User: Which surface of this target, a MerR-family DNA-binding transcriptional regulator from Bacillota, does my antibody Fv cover?

Target: MEIRKTKEEIFIVLYKVKEIADMAGVSVRTLHHYDKIGLLKPNEVNESGYRFYTLESLEKLQQILFFKELDFNLHEIKEMIEKSDFDRKEALKDQKKLLEKN

Starting antibody: VH: QVHLVQSGAEVKKPGASVKVSCKASGYSILFLYAHWVRQAPGQRLEWMGWIYPFDGLIRYSQKFQDRVTITRDTSASTAYMELSSLRSEDTAVYYCALSPGLLGLISILIWGQGTMVTVSS VL: DIVMTQSPDSLAVSLGERATINCKSSQNLPYSSYGKNYLAWYQQKPGQPPKLLFYWASIRLSGVPDRFSGSGSGTDFTLTISSLQAEDVAVYYCHQGYLGTTTFGGGTKVEIK

Predicted starting complex, target first:
């Protein structure tokens, strides 16, 4: 686990691929495959080729596994996750706008 | 492979409490909403509440909020529902269900097998 | 809270005939970016948990027979079984859930006439 400071001076926690794999109950090979097919990309890869992930990555991984339990194929899951991210962002904007009105 | 396994059937007297468990075998529920839904014999499904295990955020149905307590143990991938001050009308099958943590997908649920709770004198 | 009202409460249909189940919400349901409402349909057989048939009102889950269709938007939604089979005898529920509490309809019991 690493803690990094972003350019916005926000601290984030970074996990190595093994740490995320263990937390989600999947293999490192599974995460490498998801990276290769663009389903779940690491947040960064260092000079030595090590992949790093965030808690948001773990959240997405658990969504992927949830849809696999419903027998969605990986192509369907990728589309659903990408479209759901858009709707999530729009819903959060709506919540912020409502709060700003008072 | 993920399976939701609930604790076994219970028989209780009026005034007692019951605690039902729901374990996700095979992976973490950390970022999945864990719901509790009950169904009395021949009656409709009634949503009782959900918990988000990552931070413990909870929403309760107004009907049950005074008597239900939903908790979790993230290390055991287990959610719990405790209903207090039981009455005969609390006789029902109690289901746990998981939904994705993504907004707008809450309508998609994976269900446990249900736990029959019988409240009788 | 959003109230989901199903009709009829009970429906008897001859084998091979059409069964139509209606679900009405007390207010417009939110739309996804695909222009679909956050509405699901579940089938429940005795002694079993509910089984998901449709999400986003009209998107059929893999493995659900083609004779099932979901339609509607806004406040009015319909589940149709074009040619009822014996295995379709069940109670059907609509379900909404977006950004908070979830609500099930009262259910529609489908039987063979």
């Amino acid at each position: 686990m690493e803690i990094r400071k972003t350019k916005e001076e926000i601290f984030i926690v970074l996990y190595k691929v093994k740490e995320i794999a263990d937390m989600a109950g999947v293999s490192v090979r599974t995460l490498h495959h998801y990276d290769k097919i663009g389903l779940l990309k690491p947040n960064e890869v260092n000079e030595s080729g090590y992949r790093f992930y965030t808690l948001e990555s773990l959240e997405k991984l658990q969504q992927i596994l949830f849809f696999k339990e419903l027998d969605f194929n990986l192509h369907e899951i990728k589309e659903m996750i990408e479209k759901s991210d858009f709707d999530r962002k729009e819903a959060l904007k709506d919540q912020k706008k409502l709060l700003e009105k008072n | 492979q993920v399976h939701l396994v609930q604790s076994g059937a219970e028989v209780k007297k009026p005034g007692a409490s019951v605690k039902v468990s729901c374990k996700a075998s095979g992976y973490s529920i950390l970022f999945l909403y864990a719901h509790w839904v009950r169904q009395a014999p021949g009656q409709r499904l009634e949503w009782m509440g959900w918990i988000y295990p990552f931070d413990g955020l909870i929403r309760y149905s107004q009907k049950f909020q005074d008597r239900v307590t939903i908790t979790r143990d993230t290390s055991a991938s287990t959610a719990y529902m405790e209903l207090s001050s039981l009455r005969s009308e609390d006789t029902a099958v109690y289901y746990c269900a998981l939904s994705p943590g993504l907004l707008g997908l809450i309508s998609i649920l994976i269900w446990g097998q249900g736990t029959m709770v019988t409240v009788s004198s | 809270d959003i109230v989901m009202t199903q009709s009829p409460d009970s429906l008897a249909v001859s084998l091979g005939e059409r069964a139509t189940i209606n679900c009405k919400s007390s207010q417009n349901l939110p739309y996804s970016s695909y222009g679909k409402n956050y509405l699901a349909w579940y089938q429940q057989k005795p002694g079993q948990p509910p089984k998901l048939l449709f999400y986003w009102a009209s998107i059929r889950l893999s493995g659900v027979p083609d004779r099932f269709s979901g339609s509607g938007s806004g406040t009015d939604f319909t589940l149709t079984i074009s040619s009822l089979q014996a295995e379709d005898v069940a109670v059907y529920y609509c379900h909404q859930g977006y950004l908070g509490t979830t609500t099930f309809g009262g259910g529609t019991k489908v039987e063979i006439k």

Reply: It covers a mostly helical surface, with hydrophobic F66, F67, L70, F72 and M80 alongside polar Q62, Q63 and D87. All structures and outcomes here are model predictions, so experiments might disagree. Numbering is sequential along each chain, and residues without a heavy-chain or light-chain label are the target's. Each mutant is compared with the template, the best design so far.

User: What about heavy-chain Y27R and L32D with light-chain Y38S? The leucine rests on F66, the heavy-chain tyrosine grazes A24, L65 and F66, and the light-chain one grazes D87.

Reply: Predicted binding is much weaker, and no reliable pose emerges. Placing charges beside hydrophobic F66 may be costly.

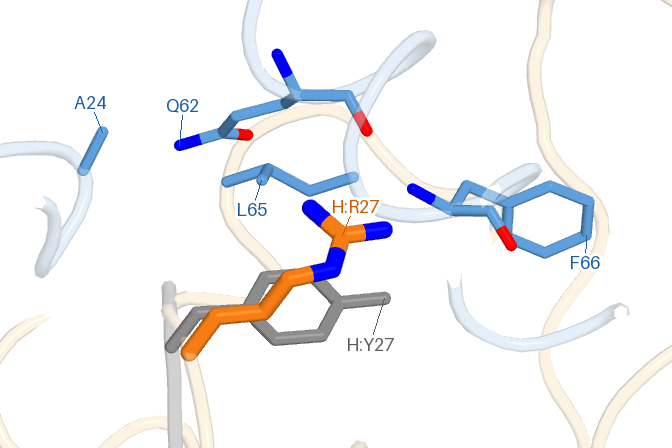
Heavy-chain Y27R overlaid on the template near A24, Q62, L65 and F66, with the old side chain gray, the new orange and target residues blue. Throughout, dashed lines are the polar contacts of just the one model drawn; a bond that most other predictions lack is treated as absent in the text.

User: And heavy-chain G101Q with light-chain Y55L? The glycine's backbone hydrogen-bonds to Q63, and the tyrosine lies against F72 and M80.

Reply: Predicted binding is reduced. The backbone bond disappears and leucine keeps only F72, perhaps being too short to span the patch.

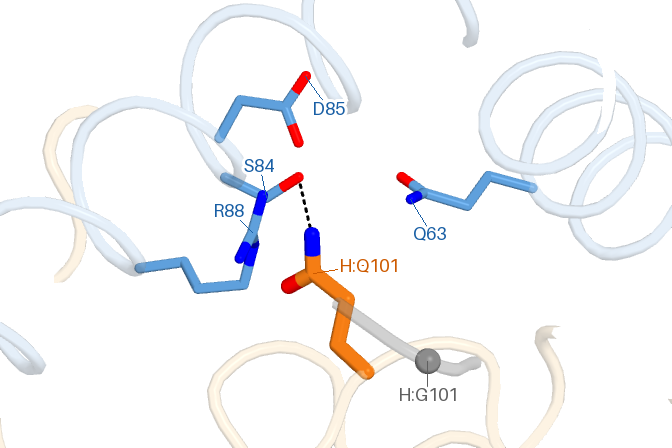
Heavy-chain G101Q near Q63, S84 and R88.

User: How about heavy-chain S28T, L103G and S107K? The first serine hydrogen-bonds to Q62, the leucine brushes R88, A91 and L92, and the second serine lacks a steady partner.

Reply: Together they are predicted to be very harmful. The complex is too uncertain to show why.

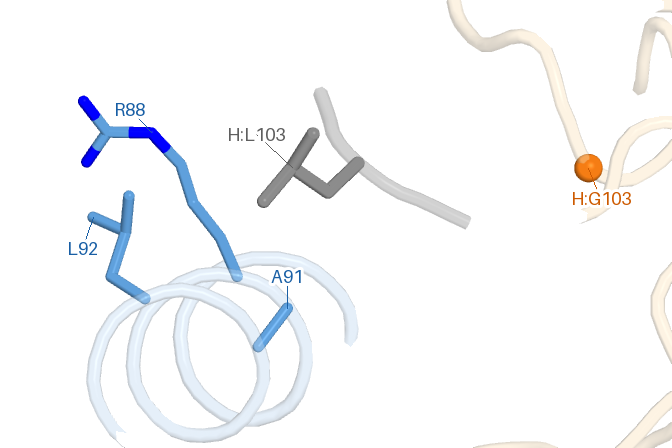
Heavy-chain L103G overlaid on the template near R88, A91 and L92.

User: What do heavy-chain F54V and P100W do? The phenylalanine skims L55, and the proline sits against F66 and F67.

Reply: Predicted binding is greatly reduced, with no dependable pose. Tryptophan may be too large for the proline's place, though neither mutation is isolated.

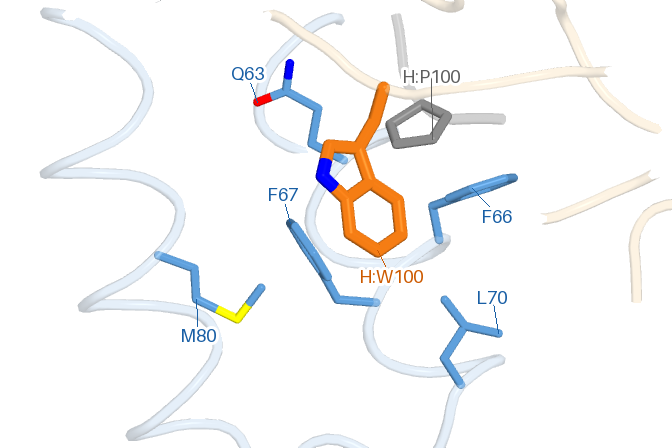
Heavy-chain P100W near F66, F67, L70 and M80.

User: And heavy-chain L98I, where leucine just reaches F66?

Reply: Predicted binding is essentially unchanged. Isoleucine meets F66 more fully without clear benefit, so the template stays.

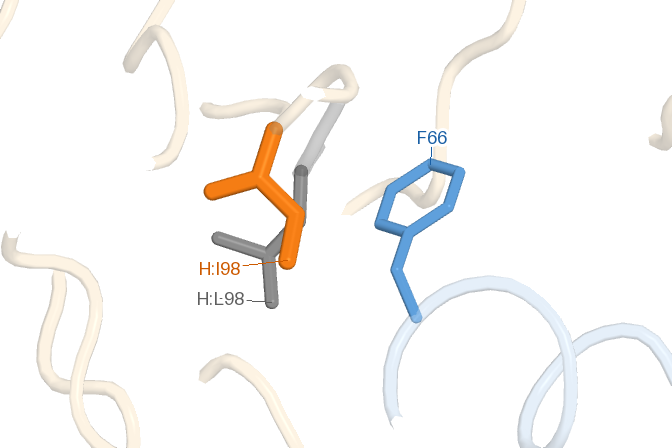
Heavy-chain L98I beside F66.

User: What about heavy-chain L102Y with light-chain Y34P and Y38N? The leucine contacts Q63 and S84, while the tyrosines respectively lean on K83 and graze D87.

Reply: This mutant is inferior by the score. The new tyrosine hydrogen-bonds to D85, but the pose shifts and both light-chain positions disengage, which may outweigh that gain.

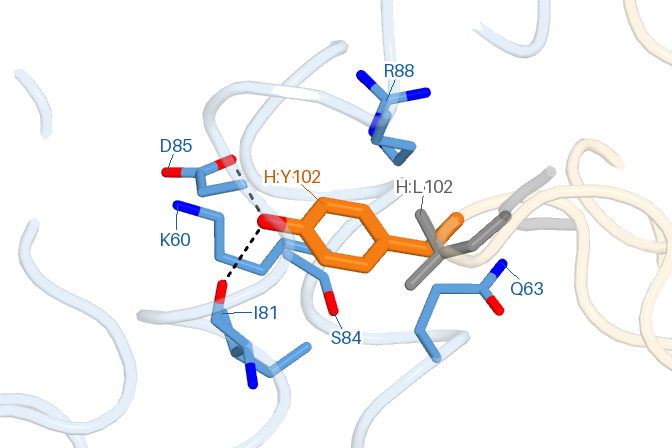
Heavy-chain L102Y near Q63, S84, D85 and R88.

User: And heavy-chain F31Y alone? Phenylalanine nestles against L58, E59 and Q62, its backbone hydrogen-bonding to Q62 and Q63.

Reply: Predicted binding is far weaker, and the pose becomes unreliable. Only a hydroxyl is added, suggesting a site too tight or too nonpolar for it.

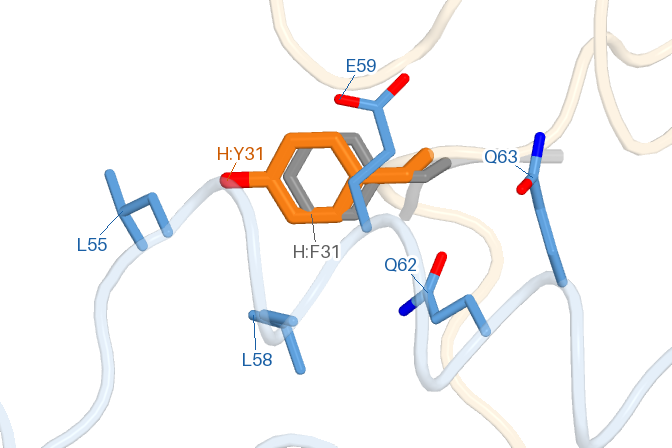
Heavy-chain F31Y near L55, L58, E59 and Q62.

User: How about heavy-chain S28G and G104P? The serine hydrogen-bonds to Q62, and the glycine has no lasting contact.

Reply: Predicted binding is stronger, and this becomes the template. The new glycine bonds to Q62 through its backbone, while proline settles against D87, R88 and A91. Proline may also stiffen the loop, but either mutation could be responsible.

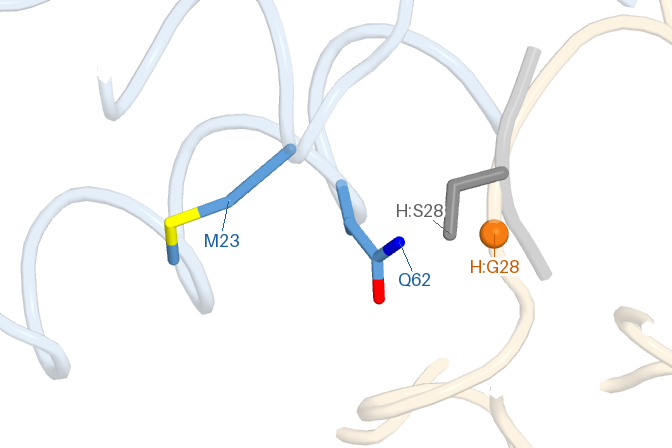
Heavy-chain S28G near M23 and Q62.

User: And heavy-chain L57I and L103Y? These leucines now contact L98 and Q95 of the target, respectively.

Reply: The pair is predicted to be harmless, but is not kept. Both contacts vanish and tyrosine merely brushes R88, so they probably contribute little here.

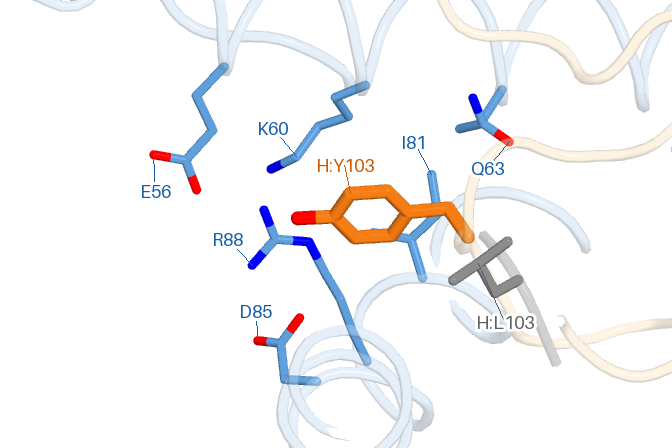
Heavy-chain L103Y near Q63, D85 and R88, with the template overlaid on the mutant's pose.

User: What about heavy-chain G26R, where glycine lightly touches A24 and G25?

Reply: Predicted binding is improved, and the mutation joins the template. Arginine touches those residues just as lightly, so its own contacts don't explain the gain. Elsewhere, heavy-chain L105 meets S84 and light-chain S33 regains F86.

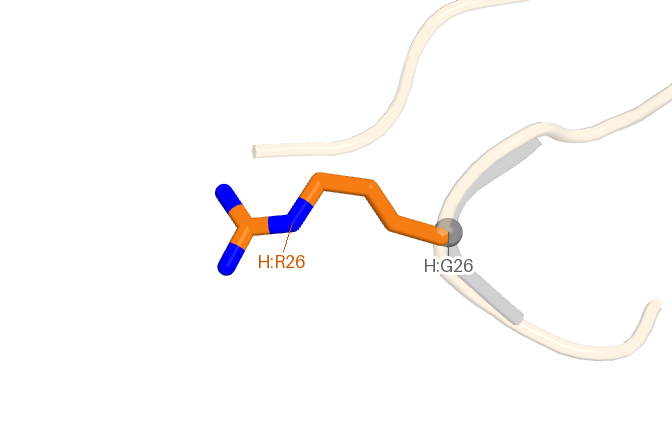
Heavy-chain G26R, with no target residue close enough to draw.

User: And heavy-chain S99T with light-chain S33D? The former serine skims F66. The latter rests on F86 and hydrogen-bonds to D87 through backbone and side chain.

Reply: By the score, this is far inferior. Threonine still skims F66, but aspartate loses its position's contacts, plausibly because D87 repels it.

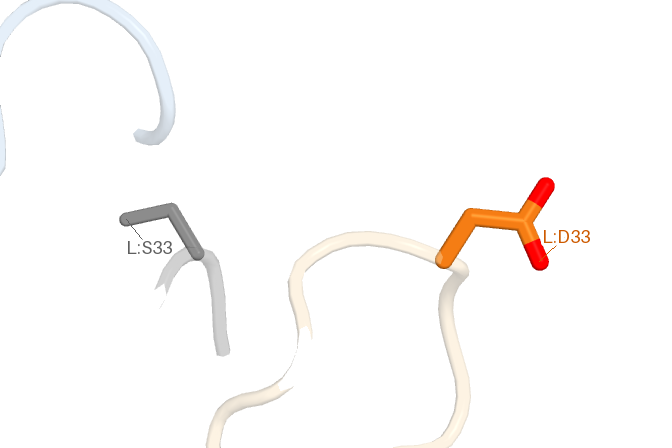
Light-chain S33D, with the template overlaid on the mutant's pose and no target residue near enough to draw.

User: What about heavy-chain L103G with light-chain Y31S and L99M? Only the light-chain leucine has a steady contact, with A91.

Reply: The combination is predicted to be helpful and becomes the template. Methionine lies against D94 with a backbone hydrogen bond to Q95, which heavy-chain R59 now bonds too. These gains may outweigh lost backbone bonds to Q63, though no single mutation can be credited.

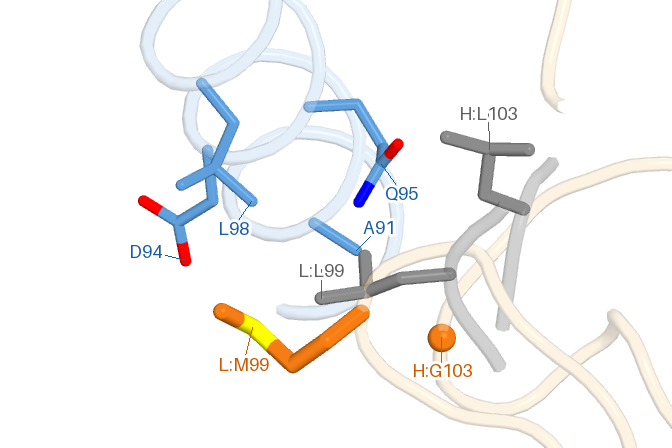
Light-chain L99M and heavy-chain L103G near A91, D94 and Q95.

User: And heavy-chain G28T and P100N? The glycine's backbone bonds to Q62, and the proline covers F66 and F67.

Reply: They make predicted binding much weaker. Threonine keeps the bond, while asparagine trades F67 for Q63. A polar amide probably suits the aromatic patch poorly, though threonine may contribute.

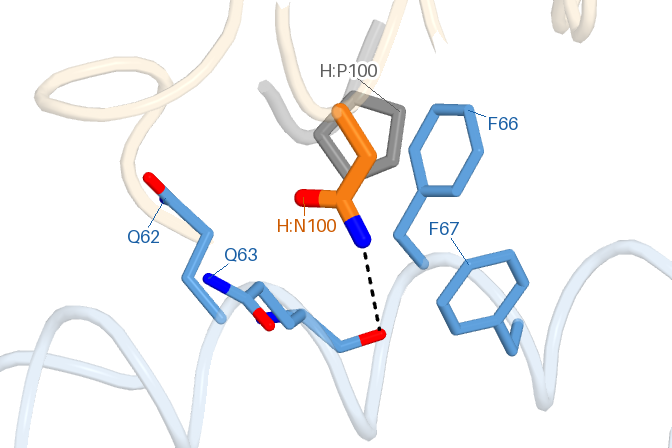
Heavy-chain P100N near Q63, F66 and F67.

User: How about heavy-chain I29S, W50Q and P104N? Isoleucine grazes Q62, tryptophan contacts Q95, and proline presses on S84, D87 and R88.

Reply: Predicted binding is reduced. Serine still grazes Q62, but glutamine loses Q95 and asparagine hardly reaches the proline's partners, so looser packing is a likely cause.

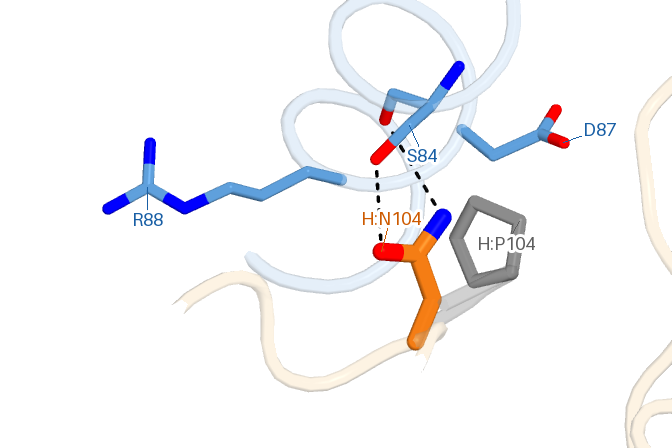
Heavy-chain P104N near S84, D87 and R88.

User: And heavy-chain P104S alone, replacing that same proline?

Reply: It is predicted to be harmful. Serine hydrogen-bonds to D87, which apparently cannot replace the ring's packing or rigidity.

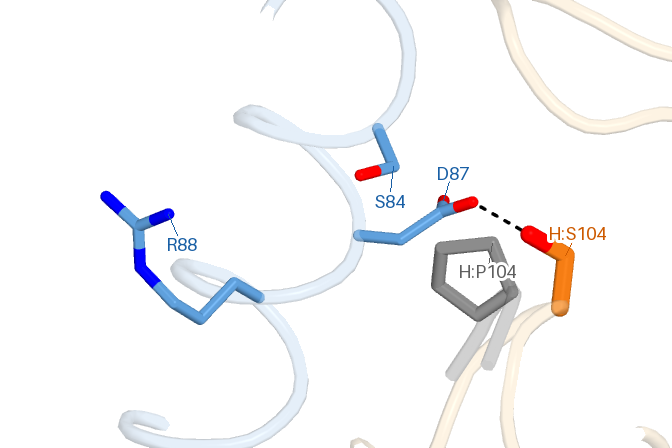
Heavy-chain P104S beside S84, D87 and R88.

User: What of heavy-chain F31A and I110R? Phenylalanine contacts L55, L58, E59 and Q62, and isoleucine meets F66 and L70.

Reply: Predicted binding is sharply reduced. Alanine loses L55, and arginine loses L70 while forming a salt bridge with E69. The charge pair probably cannot repay the lost hydrophobic contact.

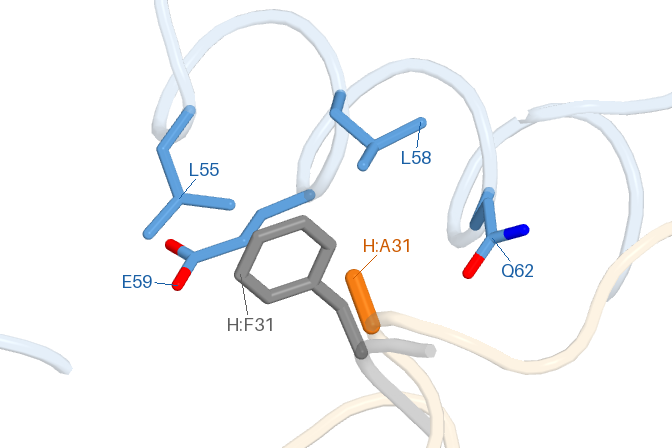
Heavy-chain F31A near L55, L58, E59 and Q62.

User: And heavy-chain P104Q with light-chain S32Y and Y38K? The proline sits on S84, D87 and R88, and both light-chain residues brush D87.

Reply: The result is inferior by the score. The new tyrosine spreads over F86, D87, E90 and A91 and hydrogen-bonds to D94, while lysine forms a salt bridge with D87. Glutamine contacts only A91, so losing proline may again be the cost.

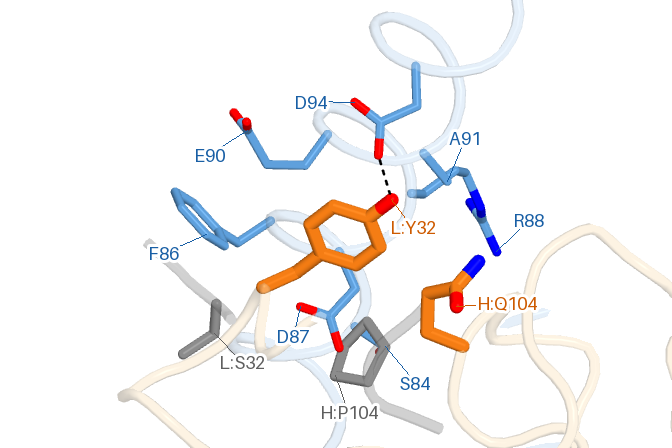
Light-chain S32Y and heavy-chain P104Q near F86, D87, A91 and D94.

User: Which design is best overall?

Reply: The one carrying heavy-chain G26R, S28G, L103G and G104P with light-chain Y31S and L99M. Its predicted binding is far stronger than the starting antibody's, and its interface is modelled with confidence.

Final antibody: VH: QVHLVQSGAEVKKPGASVKVSCKASRYGILFLYAHWVRQAPGQRLEWMGWIYPFDGLIRYSQKFQDRVTITRDTSASTAYMELSSLRSEDTAVYYCALSPGLGPLISILIWGQGTMVTVSS VL: DIVMTQSPDSLAVSLGERATINCKSSQNLPSSSYGKNYLAWYQQKPGQPPKLLFYWASIRLSGVPDRFSGSGSGTDFTLTISSLQAEDVAVYYCHQGYMGTTTFGGGTKVEIK

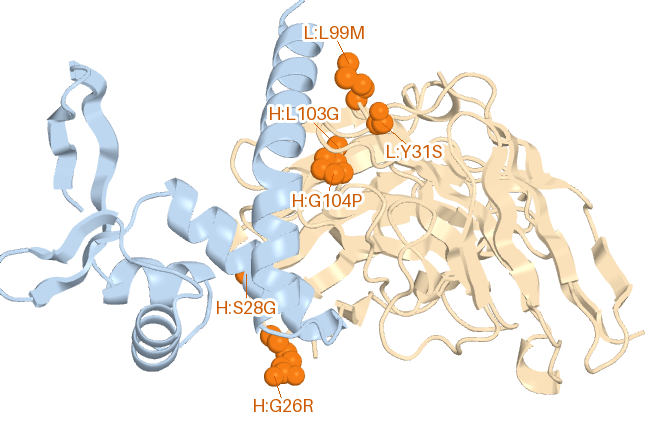
The whole final complex, target pale blue and binder pale orange, with side chains that differ from the start as orange spheres.

User: What does this target want from a binder?

Reply: The predictions favor nonpolar cover over F66, F67 and L70 from heavy-chain L32, P100, I108 and I110, with aromatic light-chain Y55 across F72 and M80. They favor phenylalanine at heavy-chain 31, against L55 and L58, and proline at heavy-chain 104, against S84, D87 and R88. Single mutations support both choices, as well as arginine at heavy-chain 26, whose role is unclear.

Around this packing, the favored design hydrogen-bonds to Q62 through the backbone of heavy-chain G28, L30 and F31, to D87 through small, neutral light-chain S33, and to Q95 through heavy-chain R59 and the backbone of light-chain M99.

The predictions disfavor tyrosine at heavy-chain 31 and polar replacements at heavy-chain 104. Less certainly, since those mutations come in combinations, they disfavor charges beside F66, bulky or polar residues at heavy-chain 100, and an acid facing D87. A new hydrogen bond or salt bridge appears to be a poor trade for established packing.